Interviewer: What chemical problem does this site on a helix-turn-helix protein pose?

Designer: A nanobody has to cover two helices and the turn between them, where long, charged lysines lie close to greasy side chains, small hydroxyl groups and exposed backbone. Every structure and binding verdict here comes from computation, not experiment.

Interviewer: The target sequence is: MFKVLLNRDNLEKAMLRHNLSRKLLAKKIGITPSYLCRILNGKQAPTAAVRQTLLDYFKSYSFDDLFTIEENGDG

The starting nanobody, numbered sequentially along its chain, is: QVQLVESGGGLVQAGGSLRLSCAASRSDSRLGAMGWYRQAPGKQRELVADIGIIGDTDYADSVKGRFTIARDNAKNTAYLQMNSLKPEDTAVYYCNAFLLGVSGEELWGQGTQVTVSS

Folding the sequences together gives this model.
């Protein structure tokens, strides 16, 4: 079984290239800062809707640039 | 041009309730996160609550358990249910939202006065 996680390093680099803070990015893609913090830290997998909003925002980035697909540990 | 229209403020006795509403002036707007800030005289504006497009929420510690934020995405409207109101909740409450996207902009309402008497 698999889950999709945010590629933290690549997203943080994308944020730097676009002069975005975590708070500003959260606002621009329509989520709360606490939710963004949880998905950046791997505490929560982003929903399909949030993944699509990130891809729509960062149009020059592919799915594999922004996300990693990982097996659930004990799954 | 999109503007936020607030309603629901007023005077209420301590322990009472109010429900604030904030609607976008255009129903076809793509609103992202919506929220409420408040500012008492002589103080800095502070976040009260916000809510994201997937229903994710944050609350200031001072209002947790008493206030509930909700949104109706079809109507581009946010609601703040304020229960167990205290005199310290007295402030002007401002609706805030962002338009989605790279060129999206921050929107603020005019503010609505909430006054809680002891």

How do they meet?

Designer: The binder's CDR2 loop lies along target Gly30 to Tyr35, with binder Asp56 and Asp58 hydrogen bonding to target Thr32 and Ser34 respectively, and binder Asp50 forming a salt bridge with target Lys27. CDR3 reaches target Lys27, Lys28 and Ile29.

Interviewer: Does the binder mutation Ile53→Phe, in CDR2, improve binding?

Designer: Yes, predicted binding improves greatly. Isoleucine meets only target Gly30. Phenylalanine keeps that contact and its backbone hydrogen bond, and also reaches target Ile31, Ala49, Val50 and Thr53. The ring probably buries a largely nonpolar patch that isoleucine leaves open. This mutant becomes the parent sequence.

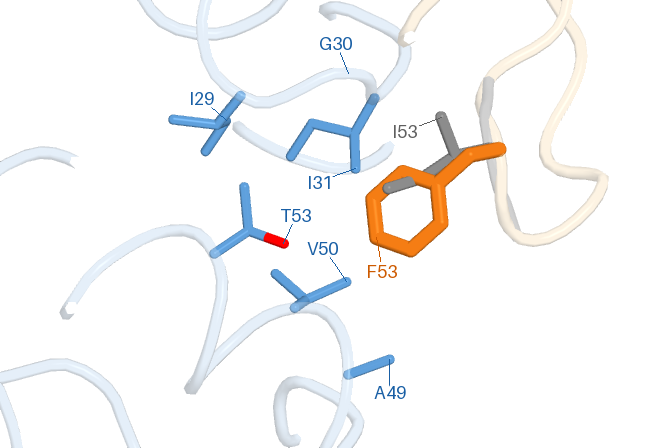
Ile53→Phe beside target Gly30, Ile31, Ala49, Val50 and Thr53, with the old side chain gray, the new one orange and target residues blue. Only one of the repeated predictions is pictured each time, with dashes for its possible hydrogen bonds; the discussion ignores those that don't recur across predictions.

Interviewer: Does Glu106→Asp, in CDR3, give the target a stronger partner?

Designer: No, a weaker one is predicted. Glutamate only grazes target Lys27, whereas aspartate forms a salt bridge with it. However, binder Tyr37 loses its hydrogen bond to that lysine, and binder Ala33 and Leu100 lose contact with target Gly30 and Ile29. Those losses may outweigh the bridge.

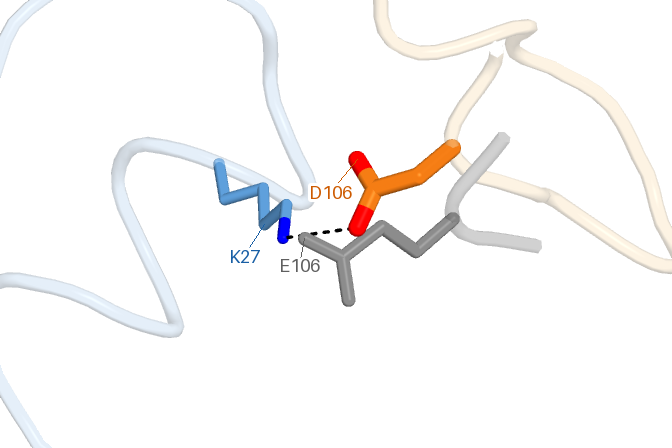
Glu106→Asp beside target Lys27.

Interviewer: Does Gly32→Arg + Phe53→Met + Thr57→Ser + Phe98→Ala, spanning all three loops, strengthen binding?

Designer: No, predicted binding gets much weaker, and no reliable arrangement of the complex emerges. The mutant gives up the ring at binder position 53 and the Phe98 ring against target Lys27. Either loss could matter, but no single mutation can be blamed.

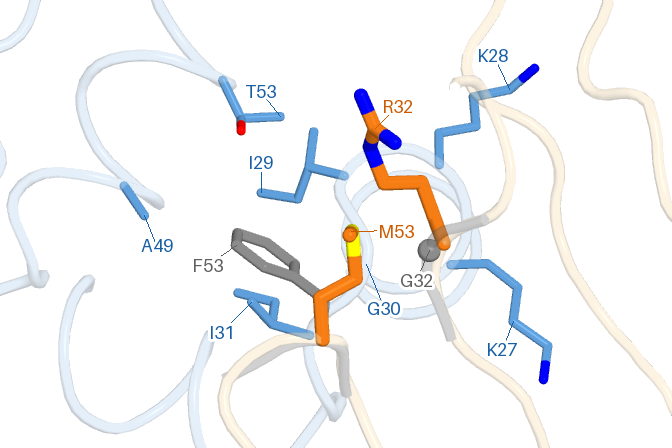
Phe53→Met and Gly32→Arg near target Lys27 to Ile31, Ala49 and Thr53.

Interviewer: Does Leu100→Met, in CDR3, hurt binding?

Designer: No, it is essentially neutral in the prediction. Both side chains rest against target Ile29, and methionine also reaches target Thr53 without evident benefit. Either nonpolar residue seems adequate, and the parent sequence keeps leucine.

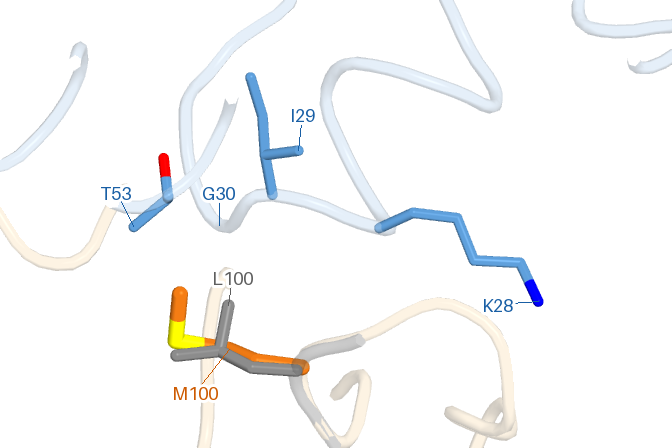
Leu100→Met beside target Ile29 and Thr53.

Interviewer: Compared with the parent sequence, is binding improved by Thr57→Tyr, in CDR2?

Designer: No, predicted binding declines. Like threonine, tyrosine merely brushes target Thr32. Meanwhile, binder Asp58 loses its contact with Thr32 and its bond to the target Ser34 backbone, and binder Tyr37 releases target Lys27. The bulky ring may unsettle its neighbor while adding nothing itself.

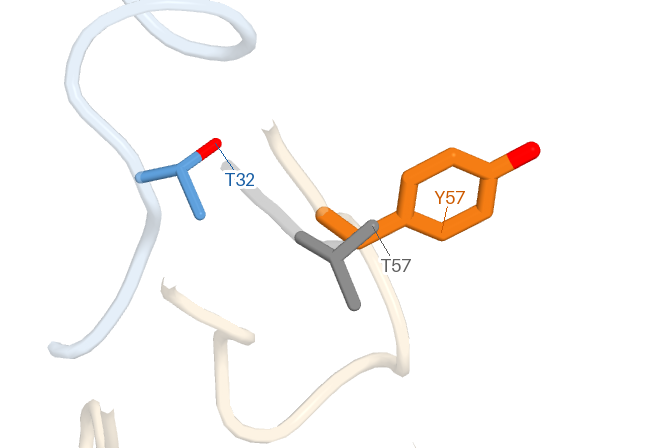
Thr57→Tyr beside target Thr32.

Interviewer: Would Gly32→Arg + Phe53→Leu + Asp56→Gln + Gly104→Arg make a stronger partner?

Designer: No, a far weaker one is predicted, with no trustworthy docking. In the parent sequence, Phe53 covers the nonpolar patch, Asp56 bonds to target Thr32, and the Gly104 backbone bonds to target Lys28. The arginines also add positive charge near target lysines. These possible causes can't be separated.

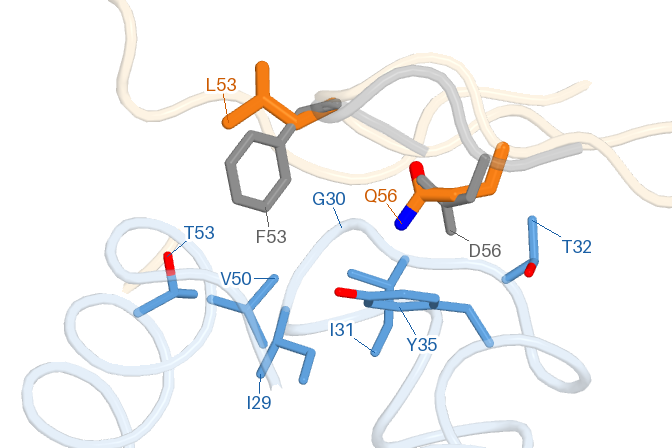
Phe53→Leu and Asp56→Gln near target Ile29 to Thr32, Tyr35, Val50 and Thr53.

Interviewer: Does Ile54→Tyr, in CDR2, strengthen binding?

Designer: No, computed binding gets much weaker, and the nanobody has no dependable placement. Isoleucine nestles against target Tyr35 and Val50. I infer that this space suits a compact hydrocarbon better than a long ring tipped with a hydroxyl.

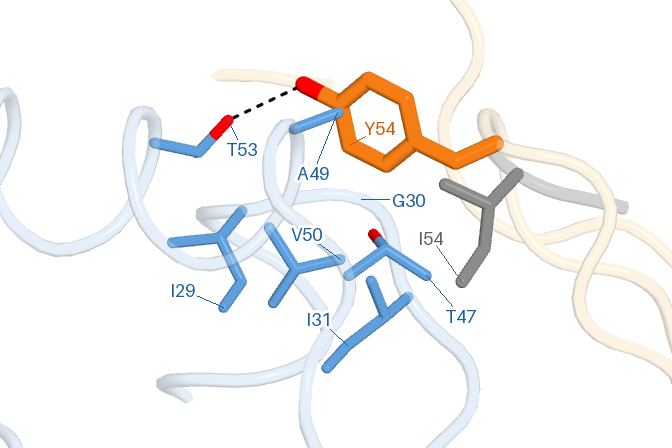
Ile54→Tyr near target Ile31, Thr47, Ala49, Val50 and Thr53.

Interviewer: Before I order Gly101→Arg, in CDR3, does it hurt binding?

Designer: Yes, binding is predicted to suffer. Glycine makes a backbone-to-backbone hydrogen bond with target Lys28. Arginine holds no lasting contact, and binder Leu100 comes away from target Ile29. The loop may need glycine's flexibility here, or the added charge may be unwelcome beside the lysine.

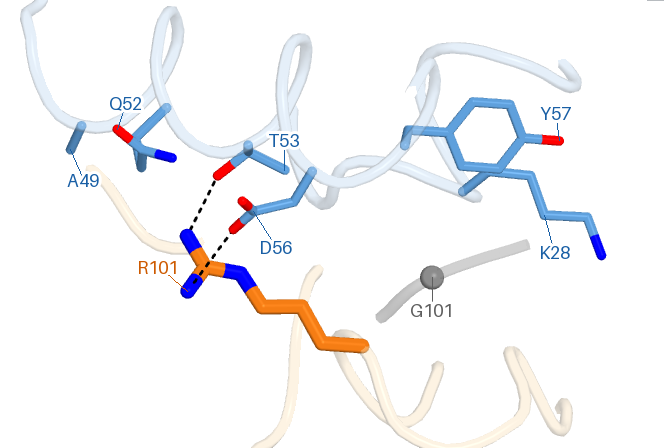
Gly101→Arg near target Lys28, Gln52, Thr53, Asp56 and Tyr57.

Interviewer: Does Asp58→Asn + Leu100→Tyr + Val102→Leu + Glu106→Asp improve binding?

Designer: No, predicted binding declines sharply, leaving no credible geometry to inspect. The mutations alter the binder's hydrogen bonding partner for target Ser34 and its nonpolar contacts with target Ile29 and Tyr57. This mutant alone can't show which matters most.

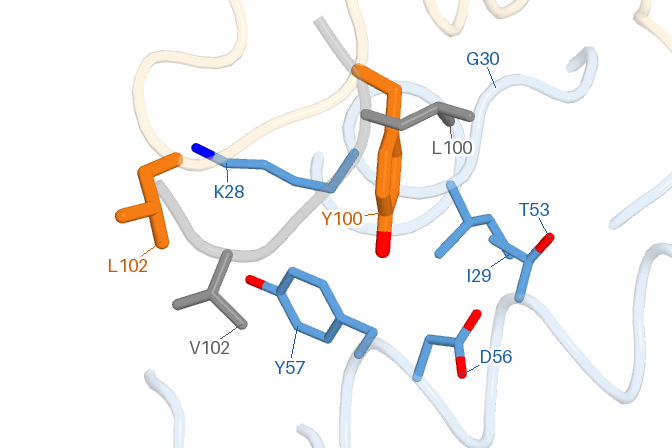
Leu100→Tyr and Val102→Leu near target Lys28, Ile29, Thr53 and Tyr57.

Interviewer: Does Asp56→Glu, in CDR2, give the target a stronger partner?

Designer: No, a much weaker one, by prediction. Glutamate still touches target Ile31, Thr32 and Tyr35 and bonds to the Thr32 backbone, but the hydrogen bond to the Thr32 hydroxyl disappears. Binder Asp50 gains a contact with Thr32, apparently little compensation. With the charge unchanged, the extra methylene probably misplaces the carboxylate.

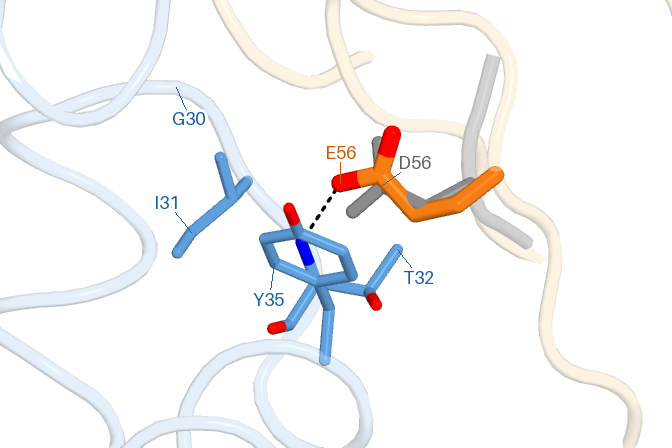
Asp56→Glu beside target Ile31, Thr32 and Tyr35.

Interviewer: Is binding strengthened by Gly32→Phe + Asp56→Ser + Thr57→Ser + Glu106→Asp?

Designer: No, it is predicted to be far weaker, and the complex can't be placed with confidence. Binder Gly32, Thr57 and Glu106 hardly touch the target in the parent sequence, while Asp56 grips target Thr32. Losing that carboxylate is a plausible cause, though the other mutations could contribute.

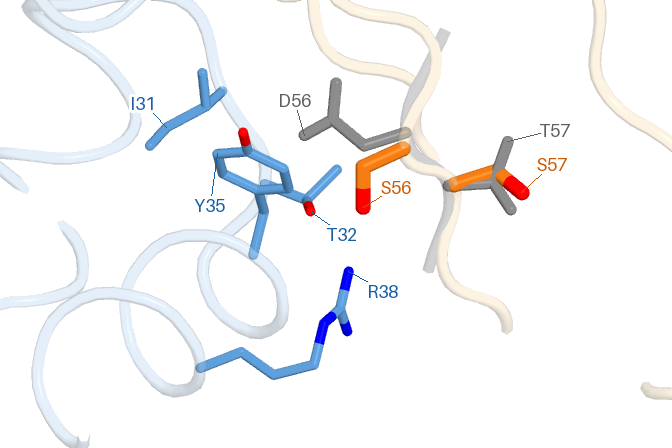
Asp56→Ser and Thr57→Ser, laid onto the parent sequence's pose, near target Ile31, Thr32, Tyr35 and Arg38.

Interviewer: Does Ala33→Ile + Phe98→Tyr + Leu100→Met + Glu106→Asp, in CDR1 and CDR3, hurt binding?

Designer: No, it is predicted to help. Binder position 33 trades contact with target Gly30 for Thr32. Tyr98 keeps a ring against target Lys27 and adds contact and a hydrogen bond with Lys28. Met100 stays on target Ile29, and Asp106 forms a salt bridge with Lys27, which loses its bond to binder Tyr37.

Interviewer: Which mutation earns the credit?

Designer: None is isolated. Alone, Leu100→Met is predicted to be neutral and Glu106→Asp harmful, so the gain may come from the other two or from the combination. All four carry forward into the new parent sequence.

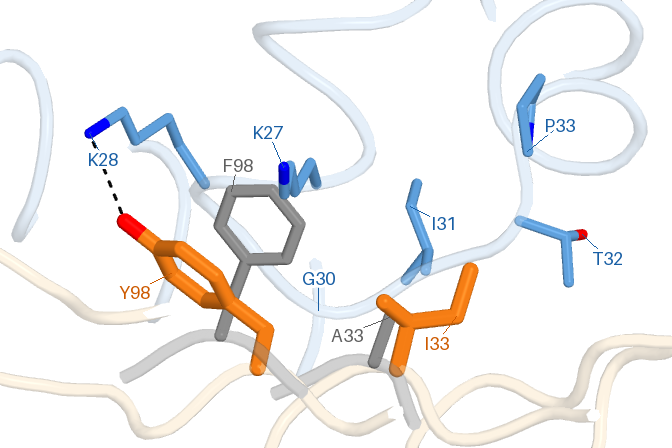
Ala33→Ile and Phe98→Tyr near target Lys27, Lys28, Gly30 and Thr32.

Interviewer: Against that parent sequence, does Gly32→Pro + Asp50→Val + Thr57→Asn + Asp106→Asn improve binding?

Designer: No, predicted binding falls steeply. Proline settles against target Gly30, while binder positions 50 and 57 remain marginal contacts. Asn106 offers target Lys27 only a hydrogen bond in place of the salt bridge, and binder Ile33 and Met100 lose their contacts. Removing acids near a lysine and stiffening CDR1 could both contribute.

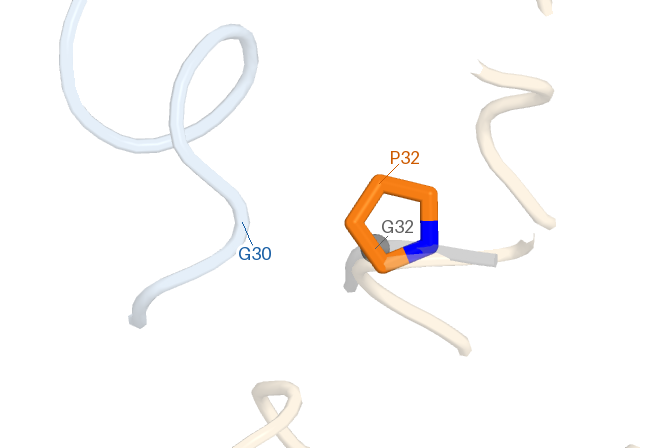
Gly32→Pro beside target Gly30.

Interviewer: Does Asp58→Asn alone, in CDR2, make a stronger partner?

Designer: No, a far weaker one is expected. Aspartate touches target Thr32 and hydrogen bonds to both the backbone and side chain of Ser34. Asparagine maintains none of this despite its similar size. Ser34 lies near the start of a helix, where free backbone NH groups welcome a negative charge, so the carboxylate itself probably matters.

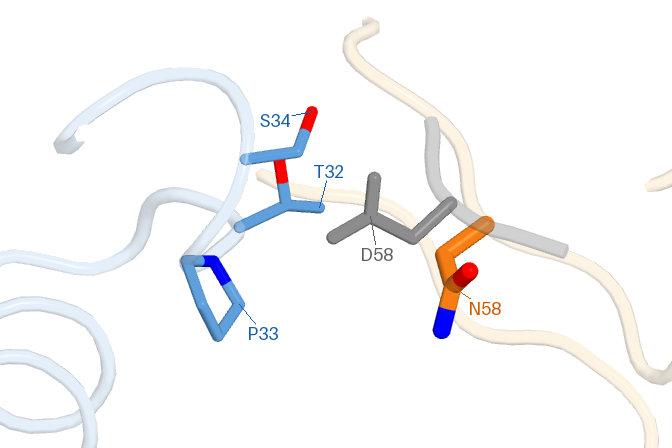
Asp58→Asn beside target Thr32, Pro33 and Ser34.

Interviewer: Does Asp50→Tyr + Phe53→Asn + Thr57→Ile + Asp106→Glu strengthen binding?

Designer: No, modelled binding gets much weaker. Asn53 keeps the backbone bond to target Gly30 but leaves the nonpolar patch. The salt bridge to target Lys27 goes, as does binder Tyr98's bond to Lys28. Binder Tyr50 and Ile33 gain contact with Lys27, and Gly101 and Val102 regain backbone bonds to Lys28, apparently without making up the loss. The missing ring is a likely contributor, though it isn't isolated here.

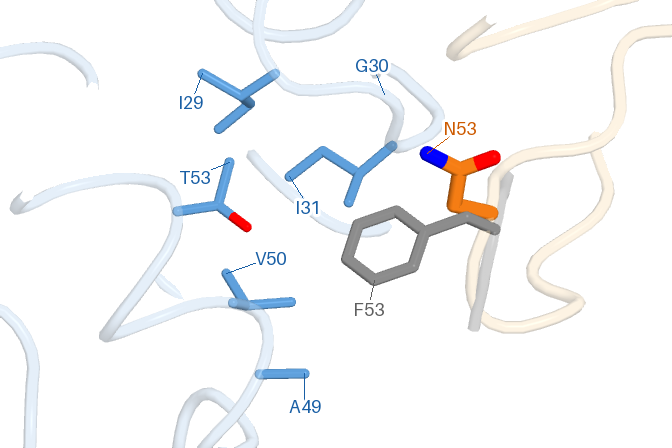
Phe53→Asn near target Gly30, Ile31, Ala49, Val50 and Thr53.

Interviewer: Does Glu105→Arg, in CDR3, hurt binding?

Designer: No, the predicted effect is essentially neutral. Neither side chain stays in contact with the target, which probably explains why reversing the charge matters so little. The parent sequence keeps glutamate.

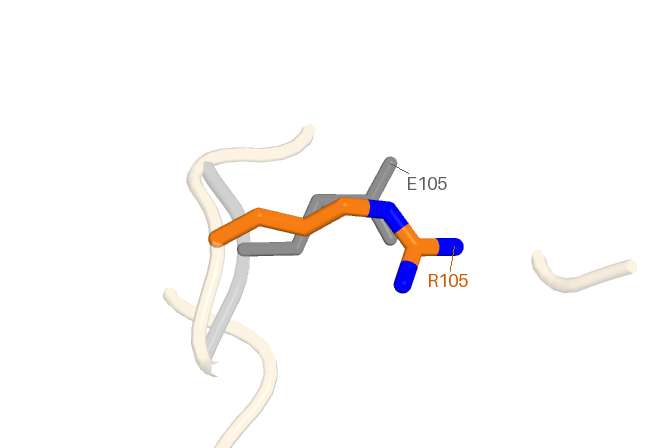
Glu105→Arg, with no target residue close enough to be drawn.

Interviewer: Which design is best overall?

Designer: The one carrying Ala33→Ile + Ile53→Phe + Phe98→Tyr + Leu100→Met + Glu106→Asp. Its predicted binding is far better than the starting nanobody's, though confidence in the modelled interface is only moderate.

Its sequence is: QVQLVESGGGLVQAGGSLRLSCAASRSDSRLGIMGWYRQAPGKQRELVADIGFIGDTDYADSVKGRFTIARDNAKNTAYLQMNSLKPEDTAVYYCNAYLMGVSGEDLWGQGTQVTVSS

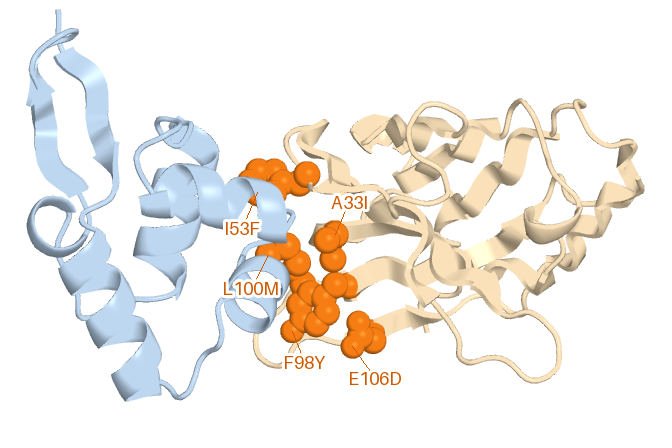
The final complex, with the target pale blue, the binder pale orange and side chains that differ from the start as orange spheres.

Interviewer: So what does this target want from a binder?

Designer: The predictions favor a well-fitted CDR2. That means an aromatic ring at position 53 over target Gly30, Ile31 and Ala49, a compact hydrophobic residue at 54 against target Tyr35 and Val50, and aspartates at 56 and 58 for target Thr32 and Ser34.

In CDR3, leucine or methionine at 100 suits target Ile29. Tyr98 and Asp106 engage the target's lysines and Ile33 in CDR1 meets target Thr32, but these are supported only as a group.

The predictions argue against lengthening binder Asp56, neutralizing Asp58, putting tyrosine at 54 or 57, or putting arginine at 101. They also favor judging each new contact by what it displaces, since even an added salt bridge can accompany weaker predicted binding.